The surface that this antibody Fv covers is built from helices, loops and strands, with acidic side chains set among hydrophobic ones. It belongs to an N-acetyltransferase domain-containing protein from Methanohalophilus, and the sequence shown may be just one domain. All structures here are models, and every effect on binding is predicted from them rather than measured.

Target: MELVEILWTEGLDSFDEVYQVRKEVFIGEQDVPEELEIDEIDSIATHITLFDKNRPIATGRLFKKNDTYYIGRVCVLSNSRG

Starting Fv: VH: QVQLQQSGAELVKPGASVKLSCKASGYKLKDYAVNWVRQRPEQGLEWIGWINAKYDVTQYNEKFKGKATLTTDTSSSTAYMQLSRLTSEDSAVYFCARIEDIGGFGYWGQGTLVTVSA VL: DIVMTQSPATLSVTPGDRVSLSCRASQSVRKYLHWYQQKSHESPRLLIKYASELASGIPSRFSGSGSGSDFTLSINSVEPEDVGVYYCQNSYGKTYTFGAGTKLELK

The predicted pose of the binder on its target:
Amino acid sequence: MELVEILWTEGLDSFDEVYQVRKEVFIGEQDVPEELEIDEIDSIATHITLFDKNRPIATGRLFKKNDTYYIGRVCVLSNSRG
Amino acid sequence: QVQLQQSGAELVKPGASVKLSCKASGYKLKDYAVNWVRQRPEQGLEWIGWINAKYDVTQYNEKFKGKATLTTDTSSSTAYMQLSRLTSEDSAVYFCARIEDIGGFGYWGQGTLVTVSA
Amino acid sequence: DIVMTQSPATLSVTPGDRVSLSCRASQSVRKYLHWYQQKSHESPRLLIKYASELASGIPSRFSGSGSGSDFTLSINSVEPEDVGVYYCQNSYGKTYTFGAGTKLELK
Repeated sequence: MELVEILWTEGLDSFDEVYQVRKEVFIGEQDVPEELEIDEIDSIATHITLFDKNRPIATGRLFKKNDTYYIGRVCVLSNSRG
Repeated sequence: QVQLQQSGAELVKPGASVKLSCKASGYKLKDYAVNWVRQRPEQGLEWIGWINAKYDVTQYNEKFKGKATLTTDTSSSTAYMQLSRLTSEDSAVYFCARIEDIGGFGYWGQGTLVTVSA
Repeated sequence: DIVMTQSPATLSVTPGDRVSLSCRASQSVRKYLHWYQQKSHESPRLLIKYASELASGIPSRFSGSGSGSDFTLSINSVEPEDVGVYYCQNSYGKTYTFGAGTKLELK
């Protein structure tokens, strides 16, 4: 059984893959979605990126404020949602 | 059109506090962090910190922790920076700034001069 | 904190000169390096974002290059209006830092 690779990164380490997924999810959109935007939180967040054979197919970010964790910028390529 | 309008010059005594404002127009304050930058006379730029109004999350330059406190009021589209326990070394122009939609600070306020004098 | 070192501190030029300004980071900032111009008594103005991308409204005589820890701002043919101080700034780390600036002046 083949498993996807998972990569956890901090801040802007390996952020090109995160941005690639964000951008690819919205190919064909009329408006630029808020989820494509890079903001200052990306520099302090933990990012998860899932790979199918070296291709990034999903991403999300996690950051903490006080005792609350926030998850955002969750993107999954449509052909990989199965 | 994005604009950042800052409050007027301040003349204050050592030991006092001052609260500077930065009013945003042309976008929703919740959509972008407000960054603050200090420039002392004849010197370069120093990043103080940013505040994200959507999550009320801040990041401070360690140098300014305890000196600067960042807040926002989204109903008035205004970011604030309070500077406490002022000394003559705090005399400077203070800018607010926002990234443009890709990166870098593309939008700047006009600056607020703070003068700390006995 | 990531230290940004700019050189030279002052650069005296003649209009028409091609000039290069250096910015070196104490550790890799990848492409998350931005350049600003500040004229006397004005707010800073974004020139270059992400090391090499020209900001909106900036004349094409300005260009940026480099990645990682060594960056260059180039002005192909200096104009008199280019007088001012140029700053690099990293946005890679949790603390954003500026270089000390390079003052560009006319001979």

Binder residues are marked HC (heavy chain) or LC (light chain) and numbered sequentially along each chain; unmarked residues belong to the target. At the start, HC Asn35 hydrogen-bonds to Glu40, while CDR-H2 covers Ile41, Ile44, Phe63 and Tyr70 and forms a salt bridge from HC Asp56 to Lys65. The LC meets Leu12, Asp13 and Asp16. Each variant is made from and compared with the reference, the best design so far.

## Variant 1: HC 59 and 105, LC 92

The predicted outcome of HC Q59G, HC F105W and LC Y92F is a large loss of binding. In the reference, HC Gln59 rests against Ile44, HC Phe105 grazes Glu40, and LC Tyr92 contacts Leu12 and hydrogen-bonds to Asp13. Glycine removes a side chain, tryptophan adds bulk and phenylalanine lacks the hydroxyl. The variant cannot be placed reliably on the target, so the cause stays open.

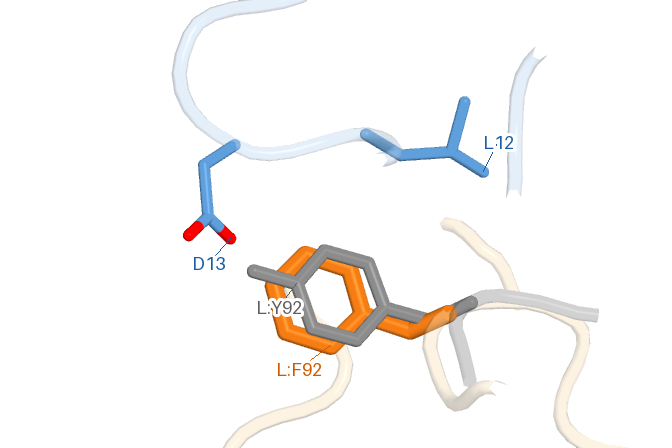
LC Y92F laid onto the reference pose near Leu12 and Asp13, with the old side chain gray, the new one orange and target residues blue. Each close-up shows one of several predicted models, with close polar atoms joined by dashes; some don't hold up in repeat predictions, and the text doesn't count them.

## Variant 2: HC 57 and 102

Bearing HC V57L and HC I102F, the binder is predicted to bind more strongly. HC Val57 reaches only Lys65, whereas the longer leucine also meets Ile41 and Phe63. HC Phe102 turns a glancing contact with Ile38 into a firm one. Both plausibly bury more hydrophobic surface, though their shares cannot be separated. This variant becomes the reference.

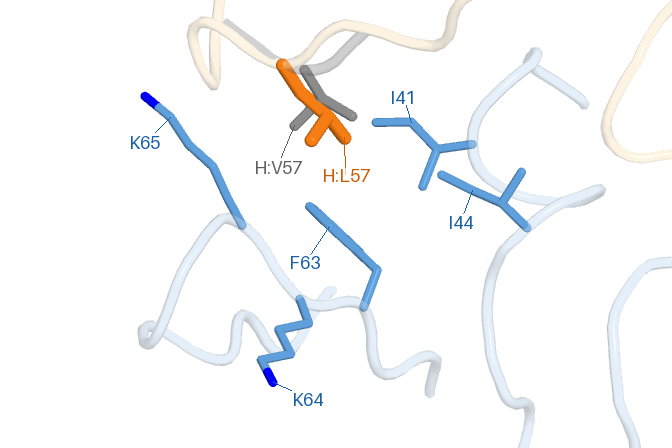
HC V57L beside Ile41, Ile44, Phe63 and Lys65.

## Variant 3: HC 57 and 59

The calculations indicate that HC L57K with HC Q59I strongly disfavors complex formation. No dependable pose emerges. Lysine would bring a positive charge beside Lys65 and the hydrophobic Ile41 and Phe63, a likely mismatch. The replacement of HC Gln59, at the edge of Ile44, may also contribute.

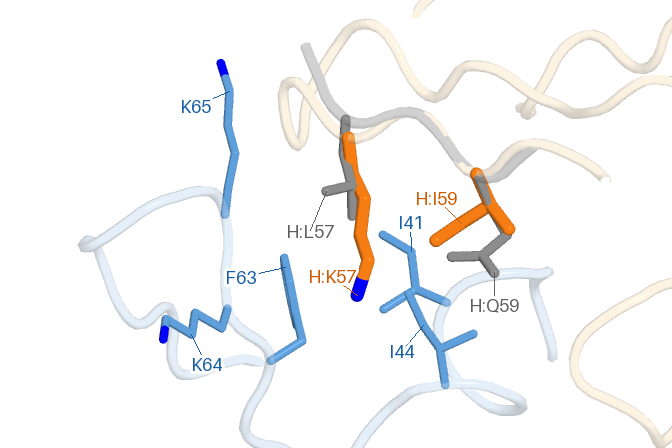
HC L57K and Q59I laid onto the reference pose near Ile41, Ile44, Phe63 and Lys65.

## Variant 4: HC 55 and 102, LC 30

HC Y55N, HC F102L and LC R30S together give a large predicted loss of binding. The new contacts are unknown because the pose is uncertain. In the reference, HC Tyr55 spreads over Ile41, Phe63 and Tyr70, a patch that small, polar asparagine would cover poorly. HC Phe102 lies against Ile38, and LC Arg30 only skims the target.

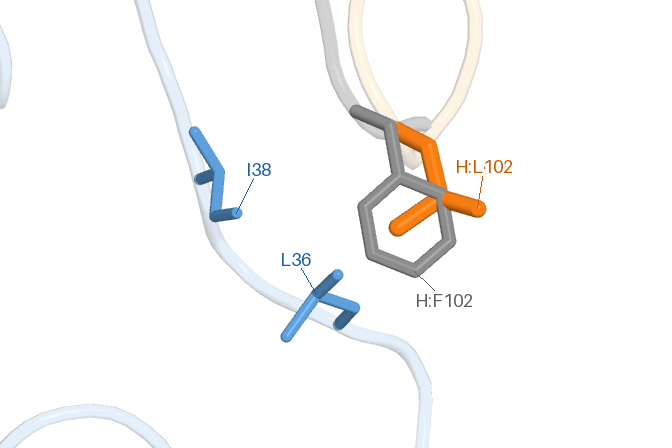
HC F102L laid onto the reference pose near Leu36 and Ile38.

## Variant 5: HC 99, LC 50 and 96

With HC I99F, LC Y50R and LC Y96H, the binder's predicted strength is essentially unchanged. HC Phe99 contacts Asp39 and Glu40 as isoleucine does. LC Arg50 finds no steady partner, despite Asp16 nearby, and LC His96 has less contact with Glu40 than tyrosine. New CDR-H1 contacts with Glu35 and Leu36 may offset a looser hold on Ile41. The reference stays.

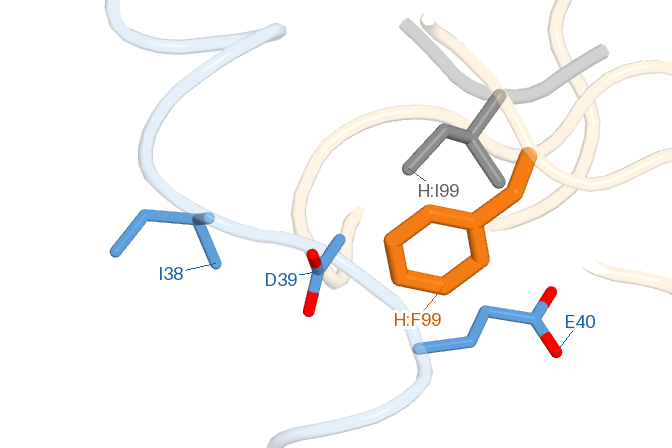
HC I99F beside Ile38, Asp39 and Glu40.

## Variant 6: HC 28 and 29, LC 32 and 91

In the calculations, the combination of HC K28I, HC L29F, LC Y32W and LC S91T is about neutral toward complex formation. Neither HC position engages the target, and LC 91 stays marginal. The larger ring of LC Trp32 keeps Leu12 and adds Phe15, while HC Asn52 loses Ile41. The mutations are not retained.

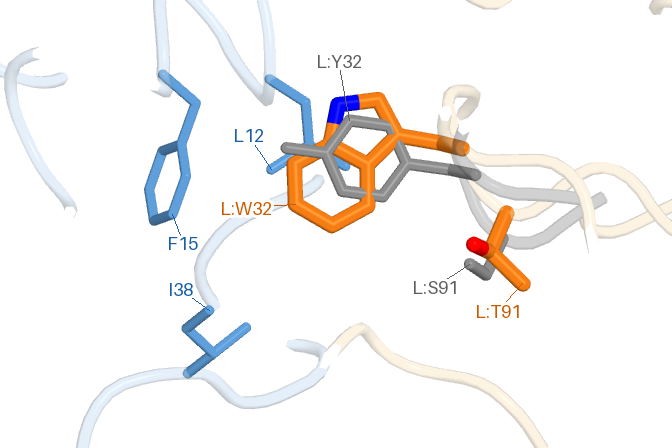
LC Y32W and S91T near Leu12, Phe15 and Ile38.

## Variant 7: HC 32, 99 and 101

The computed outcome of HC Y32F, I99R and D101S is a gain in binding. HC Phe32 settles against Glu35 and Leu36, and HC Ser101 against Glu34, where neither predecessor has a steady contact. HC Arg99 keeps isoleucine's contacts with Asp39 and Glu40, whose hydrogen bond shifts from HC Asn35 to HC Asn52. Adding a positive charge and removing a negative one probably suits this acidic stretch. All three mutations enter the reference.

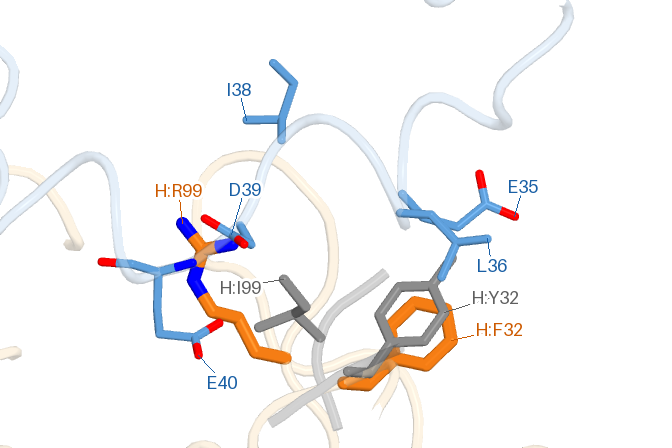
HC I99R and Y32F beside Glu35, Leu36, Asp39 and Glu40.

## Variant 8: HC 52 and 55, LC 30 and 91

Carrying HC N52D, HC Y55R, LC R30H and LC S91Y, the binder is expected to bind less strongly. HC Asp52 gives up the hydrogen bond to Glu40 and sits close to the negative Asp39. HC Arg55 forms a salt bridge with Asp39, but leaves Phe63 and Tyr70 and approaches Arg61 and Arg73. LC His30 loses arginine's bonds to Asp16 and the Leu12 backbone, and LC Tyr91 adds little. Repulsion and lost aromatic contact may outweigh the gains.

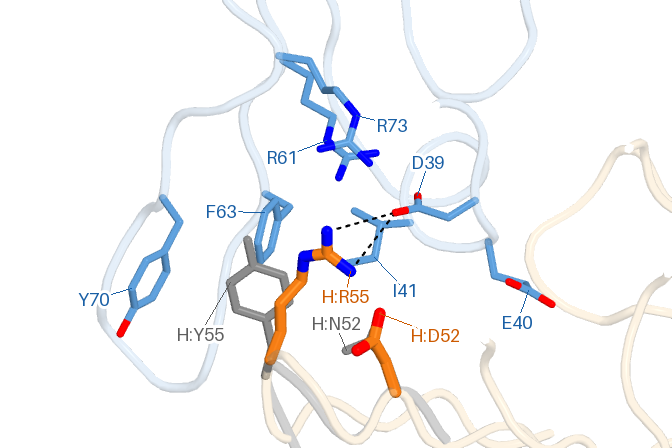
HC Y55R and N52D among Asp39, Glu40, Arg61, Phe63, Tyr70 and Arg73.

## Variant 9: HC 52 and 101, LC 91 and 94

The modelling indicates that HC N52T, HC S101H, LC S91R and LC K94R together strongly disfavor the complex. HC Thr52 loses the hydrogen bond to Glu40, and elsewhere HC Tyr55 leaves Tyr70 and HC Lys54 nears the like-charged Arg73. Yet HC His101 adds Glu35, LC Arg94 bonds to the Ile44 backbone, and LC Arg91 remains peripheral. The contacts do not fully explain so large a drop.

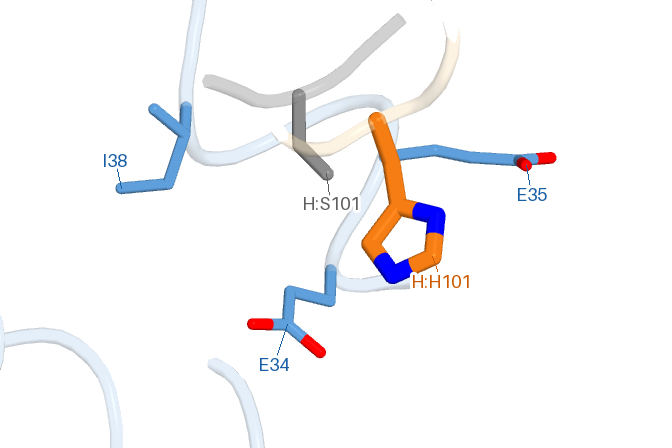
HC S101H beside Glu34, Glu35 and Ile38.

## Variant 10: HC 57

The predicted outcome of HC L57D alone is a loss of binding. Leucine contacts Ile41, Ile44, Phe63 and Lys65; aspartate keeps only Lys65 and forms no salt bridge with it. The neighboring HC Asp56 also loses its own bridge to Lys65. This single mutation suggests that the site needs hydrophobic reach more than a complementary charge.

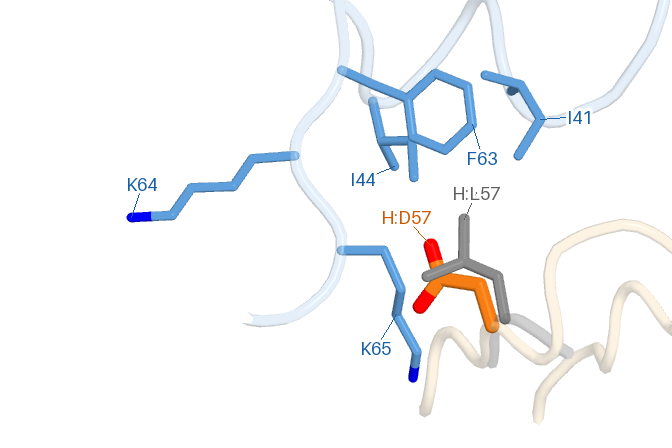
HC L57D beside Ile41, Ile44, Phe63 and Lys65.

## Variant 11: LC 96

Bearing LC Y96F, the binder binds more strongly in the prediction. Without the hydroxyl, the ring sits against Glu40 instead of brushing it. HC Asn35 takes back the Glu40 hydrogen bond from HC Asn52, HC Trp50 regains Ile41 and HC Gln59 regains Ile44, although CDR-H3 loses contacts with Tyr19 and Glu34. The trimmed ring may let the central interface seat more closely. This is the new reference.

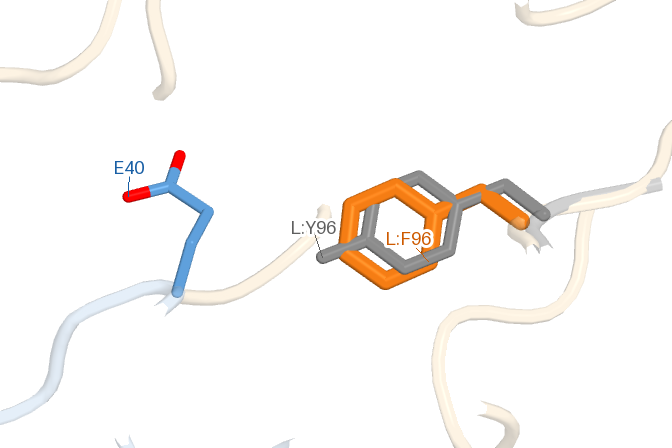
LC Y96F beside Glu40.

## Variant 12: HC 103

The calculations find HC G103L roughly neutral toward complex formation. Leucine meets Ile38, Asp39 and Glu40 where glycine has no steady contact, and HC Arg98 gains a salt bridge to Glu35. However, HC Phe102 loses Leu12, Asp39 and Glu40, so the loop appears mostly to trade contacts between neighbors. The reference is unchanged.

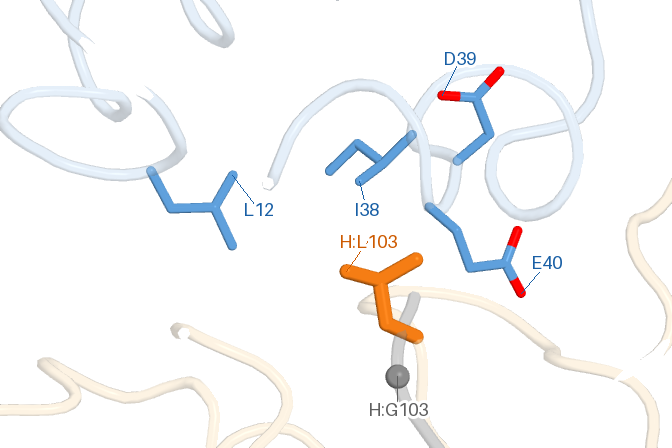
HC G103L near Leu12, Ile38, Asp39 and Glu40.

## Variant 13: HC 32, 35, 57 and 99

A large loss of binding is predicted for HC F32L, N35D, L57V and R99V. HC Leu32 loses Glu35, and HC Val57 loses Ile41 and Phe63. HC Asp35 drops the hydrogen bond to Glu40, as might be expected between acids. HC Val99 cannot reproduce arginine's salt bridge to Glu40 or its bonds to the Glu35 and Ile38 backbone. With every mutated site weakened, none can take the blame alone.

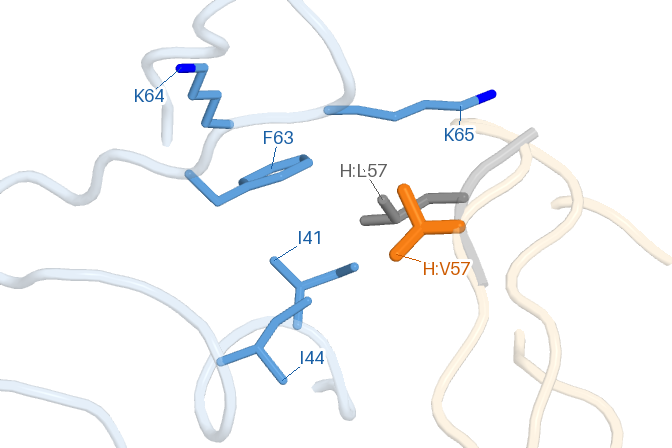
HC L57V beside Ile41, Ile44, Phe63 and Lys65.

## Variant 14: HC 99 and 102, LC 50 and 93

With HC R99L, HC F102L, LC Y50F and LC G93K, predicted binding stays about the same. HC Leu99 touches Glu40 but lacks arginine's polar bonds, HC Leu102 retains Leu12, Ile38 and Asp39, and LC Phe50 loses a faint contact with Glu34. A new salt bridge from LC Lys93 to Asp13 and bonds from HC Ser101 to the Glu34 and Glu35 backbone may compensate. The reference stays, but neither HC Arg99 nor HC Phe102 seems indispensable.

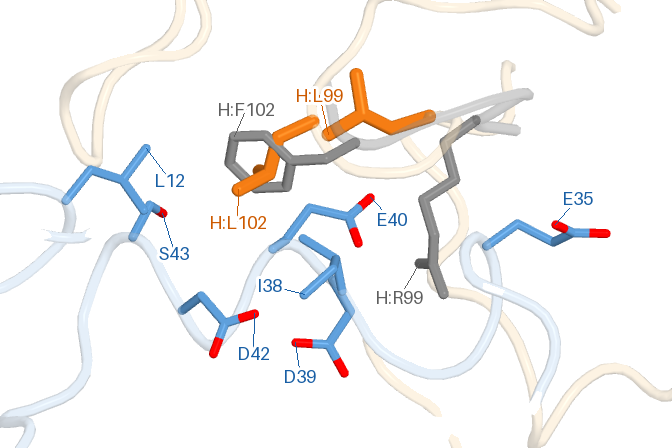
HC F102L and R99L near Leu12, Glu35, Ile38, Asp39 and Glu40.

## Variant 15: HC 31 and 55

According to the calculations, HC D31W with HC Y55I strongly disfavors complex formation. HC Trp31 contacts Leu36 just as aspartate does. HC Ile55 keeps Phe63 and bonds to the Lys65 backbone but loses Ile41 and Tyr70. The HC Asp56 salt bridge and some HC Phe102 contacts also go. Hydrophobicity alone may not replace the broad tyrosine ring, though the mutation is not tested separately.

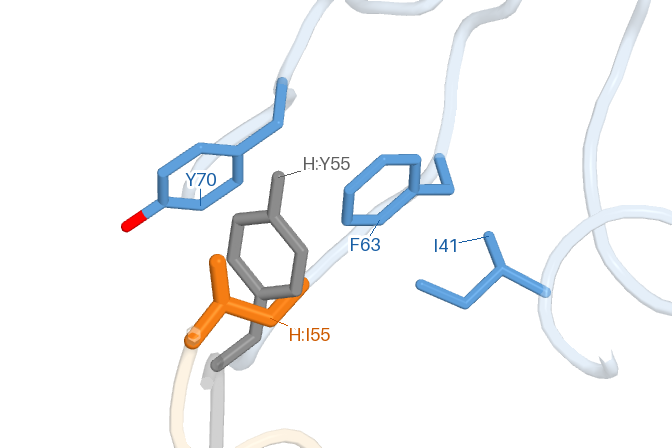
HC Y55I beside Ile41, Phe63 and Tyr70.

## Variant 16: HC 100 and 103, LC 30 and 32

The predicted outcome of HC E100A, HC G103L, LC R30D and LC Y32W is a gain in binding. LC Trp32 extends from Leu12 to Phe15 and Ile38, while HC Leu103 again takes over Asp39 and Glu40 from HC Phe102 and touches Ile38. HC Ala100 removes a negative charge near Glu35, which gains a salt bridge from HC Arg98. LC Asp30 replaces a salt bridge to Asp16 with a likely repulsion. Since HC G103L alone and LC Y32W in another combination bring no gain, the benefit may depend on context or on the charge removed at HC 100. All four mutations are kept.

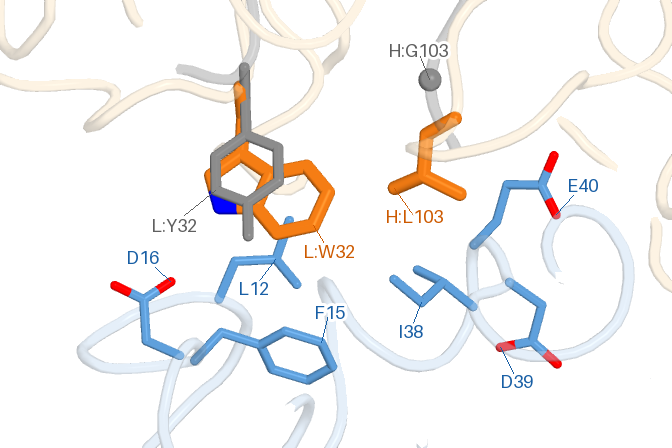
LC Y32W and HC G103L among Leu12, Phe15, Ile38, Asp39 and Glu40.

## The final design

Variant 16 is the best overall, with a confidently modelled interface and much stronger predicted binding than the start. It carries HC Y32F, V57L, I99R, E100A, D101S, I102F and G103L, and LC R30D, Y32W and Y96F.

Final Fv: VH: QVQLQQSGAELVKPGASVKLSCKASGYKLKDFAVNWVRQRPEQGLEWIGWINAKYDLTQYNEKFKGKATLTTDTSSSTAYMQLSRLTSEDSAVYFCARRASFLGFGYWGQGTLVTVSA VL: DIVMTQSPATLSVTPGDRVSLSCRASQSVDKWLHWYQQKSHESPRLLIKYASELASGIPSRFSGSGSGSDFTLSINSVEPEDVGVYYCQNSYGKTFTFGAGTKLELK

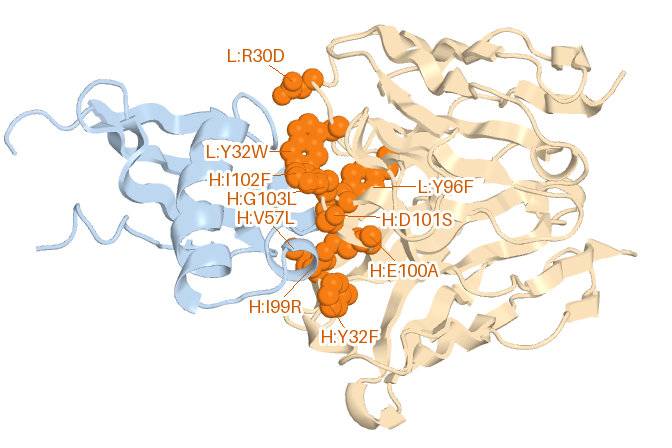
The final complex, with the target pale blue, the binder pale orange and side chains that differ from the start as orange spheres.

The predictions favor broad hydrophobic cover over Ile41, Phe63 and Tyr70, supplied by tyrosine at HC 55 and leucine at HC 57, with HC Asp56 pairing with Lys65 alongside. Around Glu40 they favor a neutral hydrogen-bond donor at HC 35, phenylalanine at LC 96 and the retained HC Trp50. Along the acidic stretch from Glu34 to Glu40, the preferred designs have fewer acids in CDR-H3 and arginine at HC 99, though leucine can serve there in one combination. Large nonpolar side chains at HC 32, 102 and 103 and LC 32 cover Leu36, Ile38, Leu12 and Phe15, with support only from combined mutations.

The predictions argue against charged or shorter residues at HC 57 and, less directly, against replacing HC Tyr55 or placing acids near Asp39 and Glu40. Added bulk offers little where it merely takes over a neighbor's contacts. The Asp16 edge appears more forgiving, since the best design tolerates a like charge there.